Side-chain variants of a minibinder against an HPt domain protein

The target is an HPt (histidine phosphotransfer) domain-containing protein from Alphaproteobacteria, or possibly one domain of that protein. Its binding site is mostly helical, a stretch of nonpolar side chains with arginines at one end and glutamates at the other.

Target sequence: MARKNLAQSKALRPARIPREELISRAEVALESMRDEFVEWIEEEIDDLTTALAEWCKTPTDPAAVSELFRRAHDLKGQATTLGYPIVGRIAASLCELLSINGLDWQEITSLTTSHVNAVRAAVRDEIRDETNQTAGALATELETAVSDIQASGAS

Starting binder sequence: PSKLERLKQELEGIRADARTQMEAAAEADPNSDRDPDDITMTALFTYISIVIRILEGRIAAAA

The predicted pose of the binder on its target:
Amino acid sequence: MARKNLAQSKALRPARIPREELISRAEVALESMRDEFVEWIEEEIDDLTTALAEWCKTPTDPAAVSELFRRAHDLKGQATTLGYPIVGRIAASLCELLSINGLDWQEITSLTTSHVNAVRAAVRDEIRDETNQTAGALATELETAVSDIQASGAS
Amino acid sequence: PSKLERLKQELEGIRADARTQMEAAAEADPNSDRDPDDITMTALFTYISIVIRILEGRIAAAA
Repeated sequence: MARKNLAQSKALRPARIPREELISRAEVALESMRDEFVEWIEEEIDDLTTALAEWCKTPTDPAAVSELFRRAHDLKGQATTLGYPIVGRIAASLCELLSINGLDWQEITSLTTSHVNAVRAAVRDEIRDETNQTAGALATELETAVSDIQASGAS
Repeated sequence: PSKLERLKQELEGIRADARTQMEAAAEADPNSDRDPDDITMTALFTYISIVIRILEGRIAAAA
């Protein structure tokens, strides 16, 4: 009697949901949010693109520089969680570039633009991580260009 | 409720159900936390908690 009812007792309890079903519910819910995650990262990239355009119009304006850095930093902080770790890597490289002291911002306009174009292309093409070898190579090229500037400005 | 609030509520419900099941399983079998499915579920629900925090920030910014 008691042995026979153990499996039935577990089946009758309201909290007995199989772990596989809970994992599946979580995966389904997160998958249902893919469009929201894309919308959010697109909004961050749109804000970054706008900040770049304003900075290009007024490259010496401290407010324009500050806004550009803020948008890059926000993208760096969120991109991996939103499903785009490659965008997070490129945004981190952009943050490093914009953090170089004493640099003439006009001298880095082309490289800054390349970073922004790279994150736009990654999201447009649904490239999420370094399993895309072209994206990984581009991120490395951007990081190398920033490092070269840091080395030439270091003293 | 807004769309973002509904998404947050759904994720909170899933997280609460998972916490209840993990607590019940741990009481019944203290070794269950070494189960690979428990490791996967813990990783997913840690991720859900981070998404809820981002949602909270976006809901607050929209207000």

The binder has 63 residues and meets the site with two helices and the loop between them. All structures and binding effects described here are model predictions, and experiments might show something different. Each round introduces one or more mutations into the reference, meaning the best design so far, which at first is the starting binder.

1. With Met41Phe/Arg58Ser, the binder is predicted to rank far below the reference. Both positions lie in the binder's second helix, where Met41 rests against the target's Arg19, Leu22 and Ile23, while Arg58 lies on the target's Trp40 and forms salt bridges with Glu43 and Glu44. The variant cannot be placed reliably on the target, so its contacts are unknown. A rigid ring may fit poorly where methionine was, and serine lacks arginine's reach and charge, but this round cannot separate the effects.

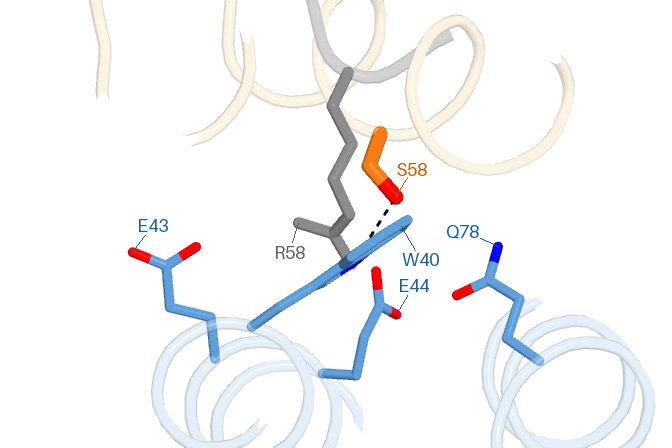
Arg58Ser is shown with the old side chain in gray, the new one in orange, and target residues Trp40, Glu43, Glu44 and Gln78 in blue. Here and below, any dashes link polar atoms that lie close in one sampled model; the description keeps to bonds found in a majority of the models.

2. Per the model, Arg58Ile probably lowers affinity for the target sharply. Again no dependable bound structure emerges, and this time a change at position 58 is enough by itself. Isoleucine is nonpolar and cannot pair with the target's Glu43 and Glu44, which suggests that these charge interactions help anchor the end of the second helix.

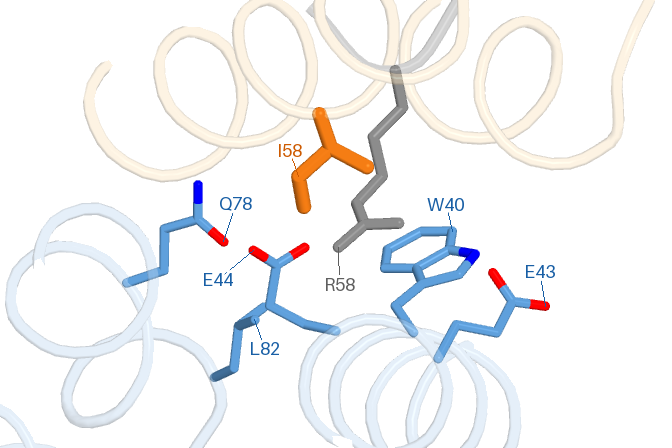
Arg58Ile is shown with target residues Trp40, Glu43, Glu44, Gln78 and Leu82.

3. The Arg58Leu variant is assessed next, and its predicted binding is much weaker than that of the reference. Its placement on the target is also uncertain. Leucine suits a helix better than the beta-branched isoleucine does, so poor helix formation is an unlikely common cause. The loss of a long, positively charged side chain is the simpler inference.

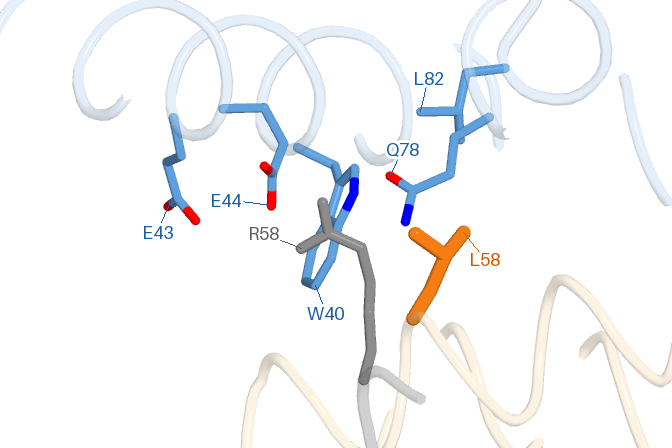
Arg58Leu appears beside the target's Trp40, Glu43, Glu44, Gln78 and Leu82.

4. When Gln21Glu/Arg58Val is introduced into the reference, modelled binding is weakened. Gln21, in the binder's first helix, touches the target's Leu22; glutamate keeps that contact and adds salt bridges to the target's Arg16 and Arg19. Val58 still meets the target's Trp40 but gives up the pairing with Glu43 and Glu44. The earlier rounds make valine the likelier cause of the decline, though neither mutation is isolated here. The starting binder remains the reference.

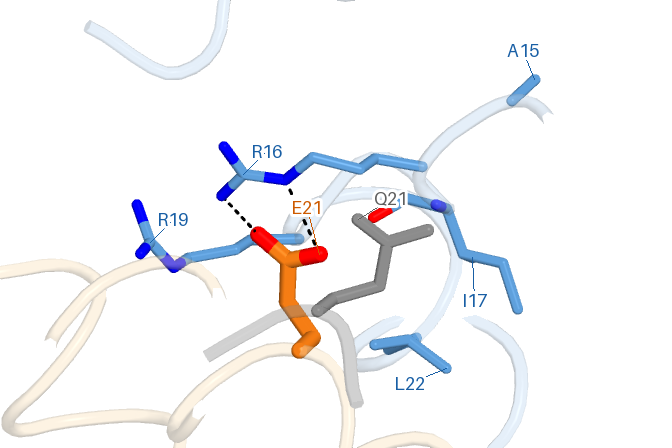
Gln21Glu is shown with target residues Ala15, Arg16, Ile17, Arg19 and Leu22.

5. With Leu7Met, the binder is expected to rank far above the reference. Leu7, in the first helix, packs against the target's Met33 and Glu36. Methionine retains these neighbors and also reaches the target's Trp40, while binder Glu10 gains a contact with the target's Ala29. The longer, unbranched side chain probably fills space beside the tryptophan, and its polarizable sulfur is well suited to an aromatic neighbor. Leu7Met is carried forward.

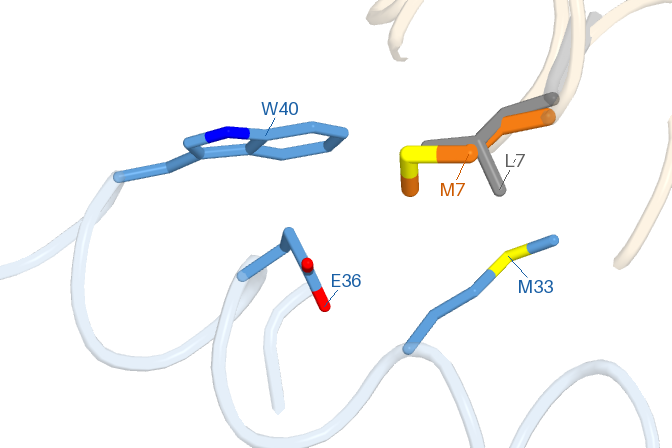
Leu7Met is shown among target residues Met33, Glu36 and Trp40.

6. According to the model, Ala18Leu probably boosts affinity. Alanine at this first-helix position only grazes the target's Leu22, whereas leucine packs against it, plausibly burying more nonpolar surface. Elsewhere, binder Ile48 comes into contact with the target's Leu30, while binder Glu10 and Asp38 lose their packing against Ala29 and Arg19, respectively. The reference now carries Leu7Met/Ala18Leu.

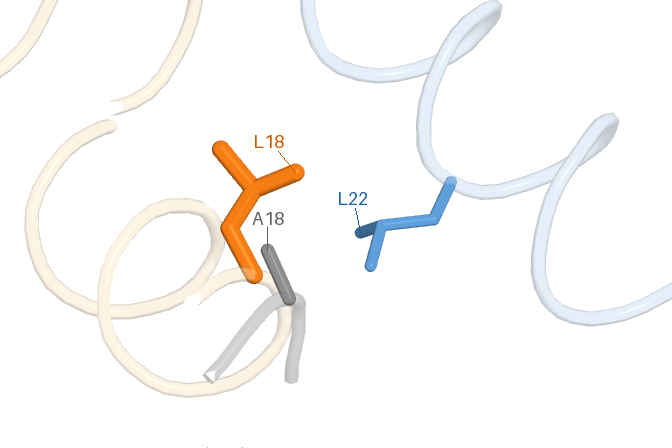
Ala18Leu appears next to the target's Leu22.

7. For the Ile50Ala variant, computed binding is on par with that of the reference. Ile50, in the binder's second helix, touches the target's Thr81, and the much smaller alanine still does so. The extra carbons of isoleucine therefore seem to contribute little. The reference is unchanged.

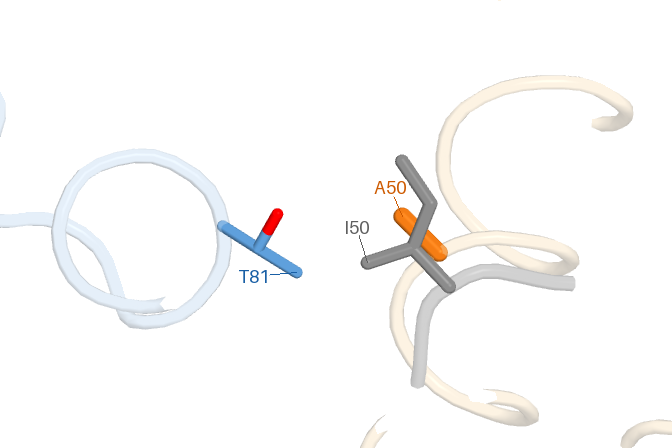
Ile50Ala is shown with target residue Thr81.

8. When Met7Ile is introduced into the reference, predicted binding is weakened. Methionine spans the target's Met33, Glu36 and Trp40, but isoleucine reaches only Met33, and a new contact between binder Val51 and Met33 does not make up the difference. Leucine and isoleucine both miss Trp40 and both rank below methionine, suggesting that reach and shape matter here beyond simple hydrophobicity. Met7 stays.

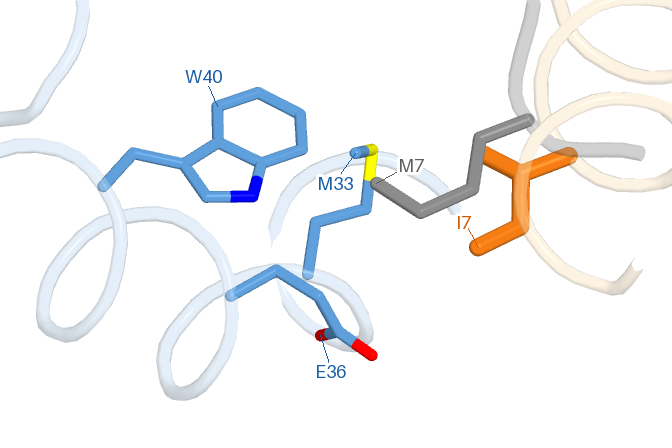
Met7Ile is shown among the target's Met33, Glu36 and Trp40.

9. With Val51Glu, the binder likely falls far below the reference in predicted binding. Val51, in the second helix, sits against the target's Phe37. Glutamate touches Leu30 and Met33 as well, but these nonpolar target residues offer a carboxylate little in exchange for the water it must shed, which probably explains the penalty. Although nearby binder residues gain some packing, Lys3 no longer packs against the target's Glu36, Met7 leaves Trp40, and Tyr47 loses its hydrogen bond to the backbone of Thr81. Valine is retained.

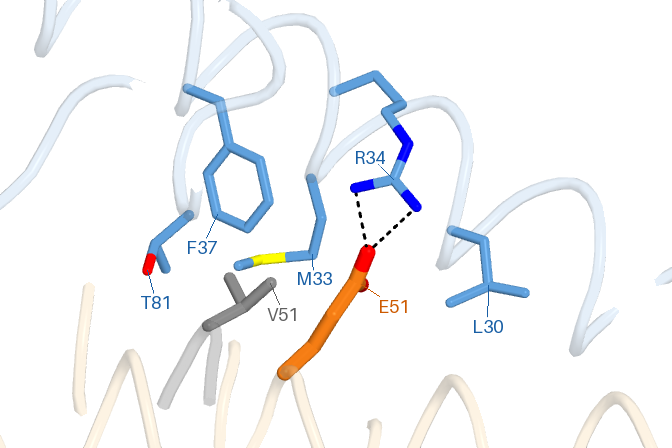
Val51Glu is shown with target residues Leu30, Met33, Arg34, Phe37 and Thr81.

10. Per the model, Arg58Tyr probably lowers affinity. Tyrosine preserves the contact with the target's Trp40 but forms no salt bridge with Glu43 or Glu44. In the binder's first helix, Lys3 and Leu4 also lose their packing against the target's Glu36 and Trp40, respectively. Even an aromatic partner for the tryptophan appears unable to replace arginine's combination of packing and charge, and Arg58 stays.

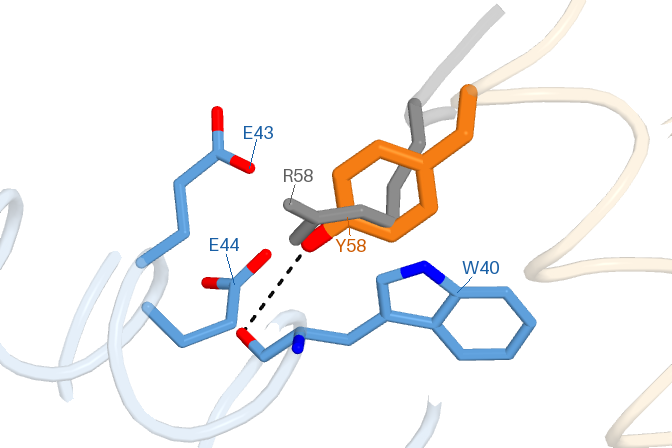
Arg58Tyr appears beside target residues Trp40, Glu43 and Glu44.

11. Gln21Glu is assessed here on its own, and its predicted binding matches that of the reference. The side chain trades its contact with the target's Leu22 for packing and a salt bridge with Arg19. The exchange may simply balance, since an ion pair that competes with water often yields little net energy. The result supports attributing the decline in round 4 to Arg58Val, although the reference has changed since then. Gln21 is kept.

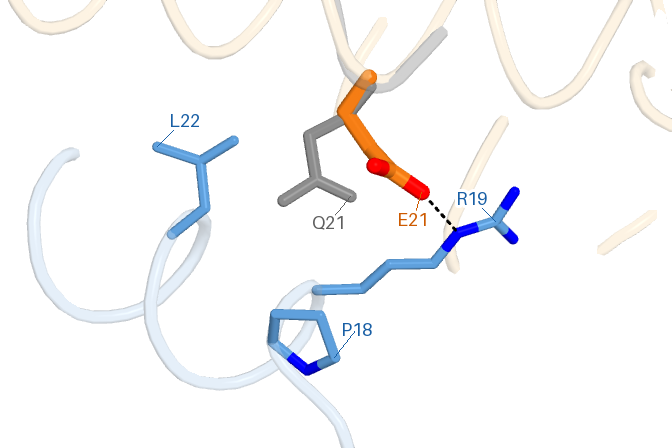
Gln21Glu is shown with the target's Pro18, Arg19 and Leu22.

12. When Ile50Ser is introduced into the reference, modelled binding is left essentially unchanged. Serine touches the target's Thr81, just as isoleucine and alanine do. Tolerance of a small polar residue suggests that this position depends little on hydrophobic burial, in contrast to what is inferred for its neighbor Val51. The mutation is not carried forward.

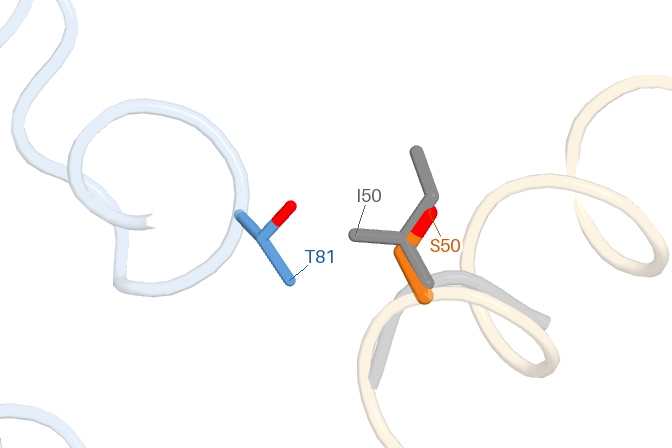
Ile50Ser appears next to target residue Thr81.

13. With Arg53Glu, the binder is predicted to rank alongside the reference. Position 53 is in the second helix, and neither arginine nor glutamate there makes a lasting contact with the target. That probably explains why even a reversal of charge has no clear effect. The reference stands.

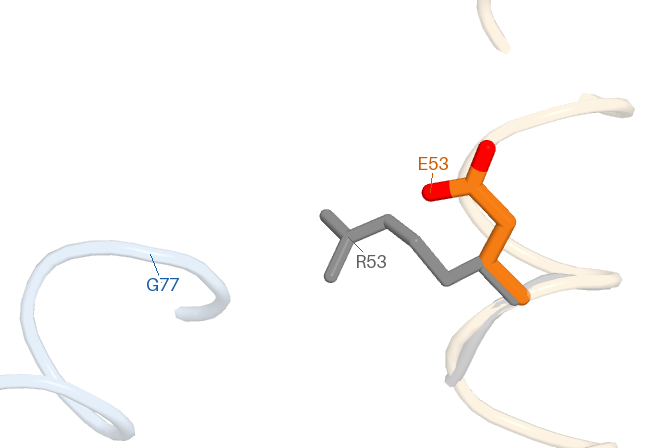
Arg53Glu is shown with the target's Gly77.

14. In the model, Arg53Thr probably does not alter affinity. Threonine is shorter, uncharged and less favorable in a helix, and like arginine it has no consistent partner on the target. The similar ranking of such different side chains suggests that position 53 plays little part in recognition. Arg53 remains.

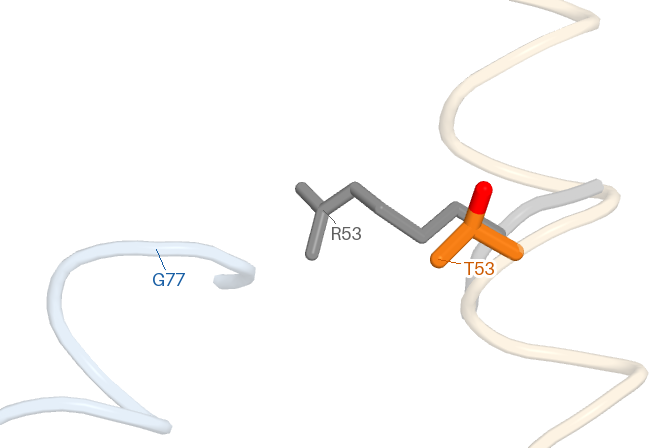
Arg53Thr is shown with target residue Gly77.

15. For the Glu10Asn variant, expected binding is about equal to that of the reference. Glu10, in the binder's first helix, only brushes the target's Ala29 and Met33, and asparagine brushes Ala29 alone. Binder Val51 gains packing against the target's Met33 while Lys3 loses it against Glu36. With so marginal a contact, position 10 presumably has little to lose, and the reference is again unchanged.

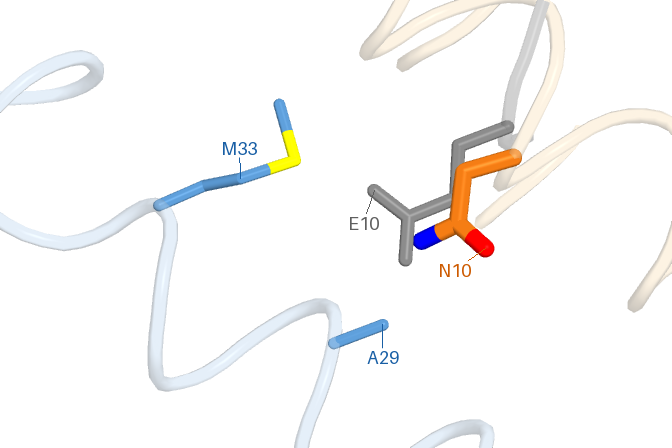
Glu10Asn appears with the target's Ala29 and Met33.

16. When Asp38Val/Ile50Ala is introduced into the reference, predicted binding is improved. Asp38, near the start of the binder's second helix, forms a salt bridge with the target's Arg19. Valine makes only a glancing contact with that arginine, but the adjacent binder residue Asp37 now packs against it, and Ala50 still meets the target's Thr81. Because Ile50Ala alone is neutral in round 7, the gain probably comes from Asp38Val, either by itself or in combination. The contacts do not readily explain why giving up a salt bridge helps, though less repulsion among binder Asp35, Asp37 and Asp38 is one possibility. Both mutations are carried forward.

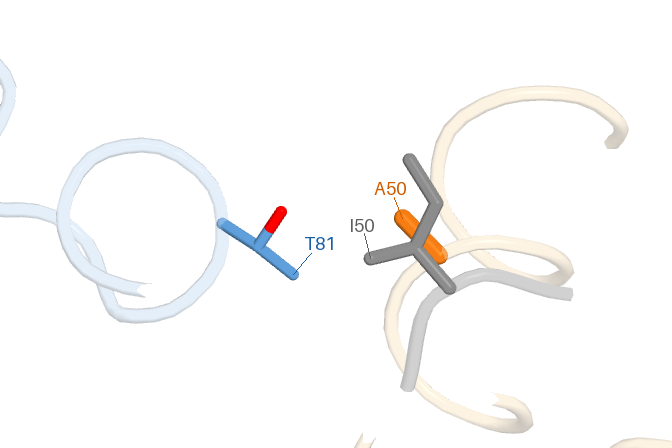
Ile50Ala appears beside the target's Thr81.

The best design of the series is Leu7Met/Ala18Leu/Asp38Val/Ile50Ala. It ranks far above the starting binder in predicted binding, and its interface is modelled with confidence.

Final binder sequence: PSKLERMKQELEGIRADLRTQMEAAAEADPNSDRDPDVITMTALFTYISAVIRILEGRIAAAA

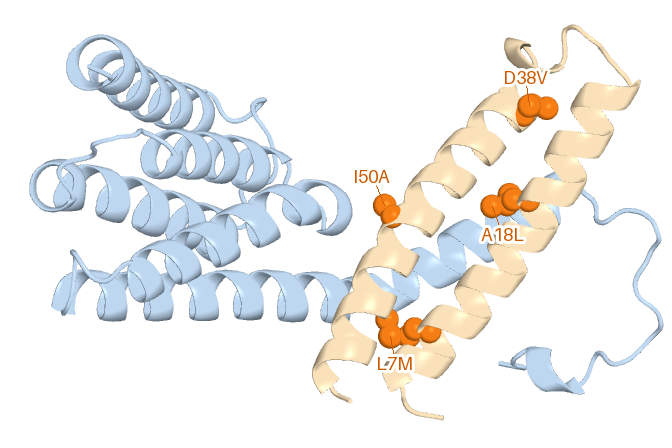
The whole final complex is shown with the target in pale blue, the binder in pale orange, and the side chains that differ from the start as orange spheres.

Against this target, the predictions favor a binder that surrounds Trp40 and complements the charges beside it. Binder Leu4, Met7, Ile54, Leu55 and Arg58 all meet this tryptophan. Among the residues tried, position 7 does best with the long, flexible methionine, and position 58 with arginine, which also pairs with the target's Glu43 and Glu44.

Along the rest of the site, the favored contacts are largely nonpolar. Binder Val51 meets the target's Phe37, Tyr47 and Ile48 cover Leu30, and Met41 and Leu44 lie against Ile23, with Tyr47 also hydrogen bonding to the backbone of the target's Thr81. Of these binder positions only 51 is varied alone, so the roles of the others are inferred from the structure. At position 18, leucine is preferred to alanine against the target's Leu22. Binder Asp17 and Asp35 pair with the target's Arg25 and Arg19, respectively, but further acidic partners for Arg19 at positions 21 and 38 appear unnecessary.

Binder positions 10, 50 and 53 tolerate the substitutions tried. The changes that the predictions argue against are a shorter, branched side chain at position 7, a carboxylate in the nonpolar surroundings of position 51, and an uncharged replacement for Arg58.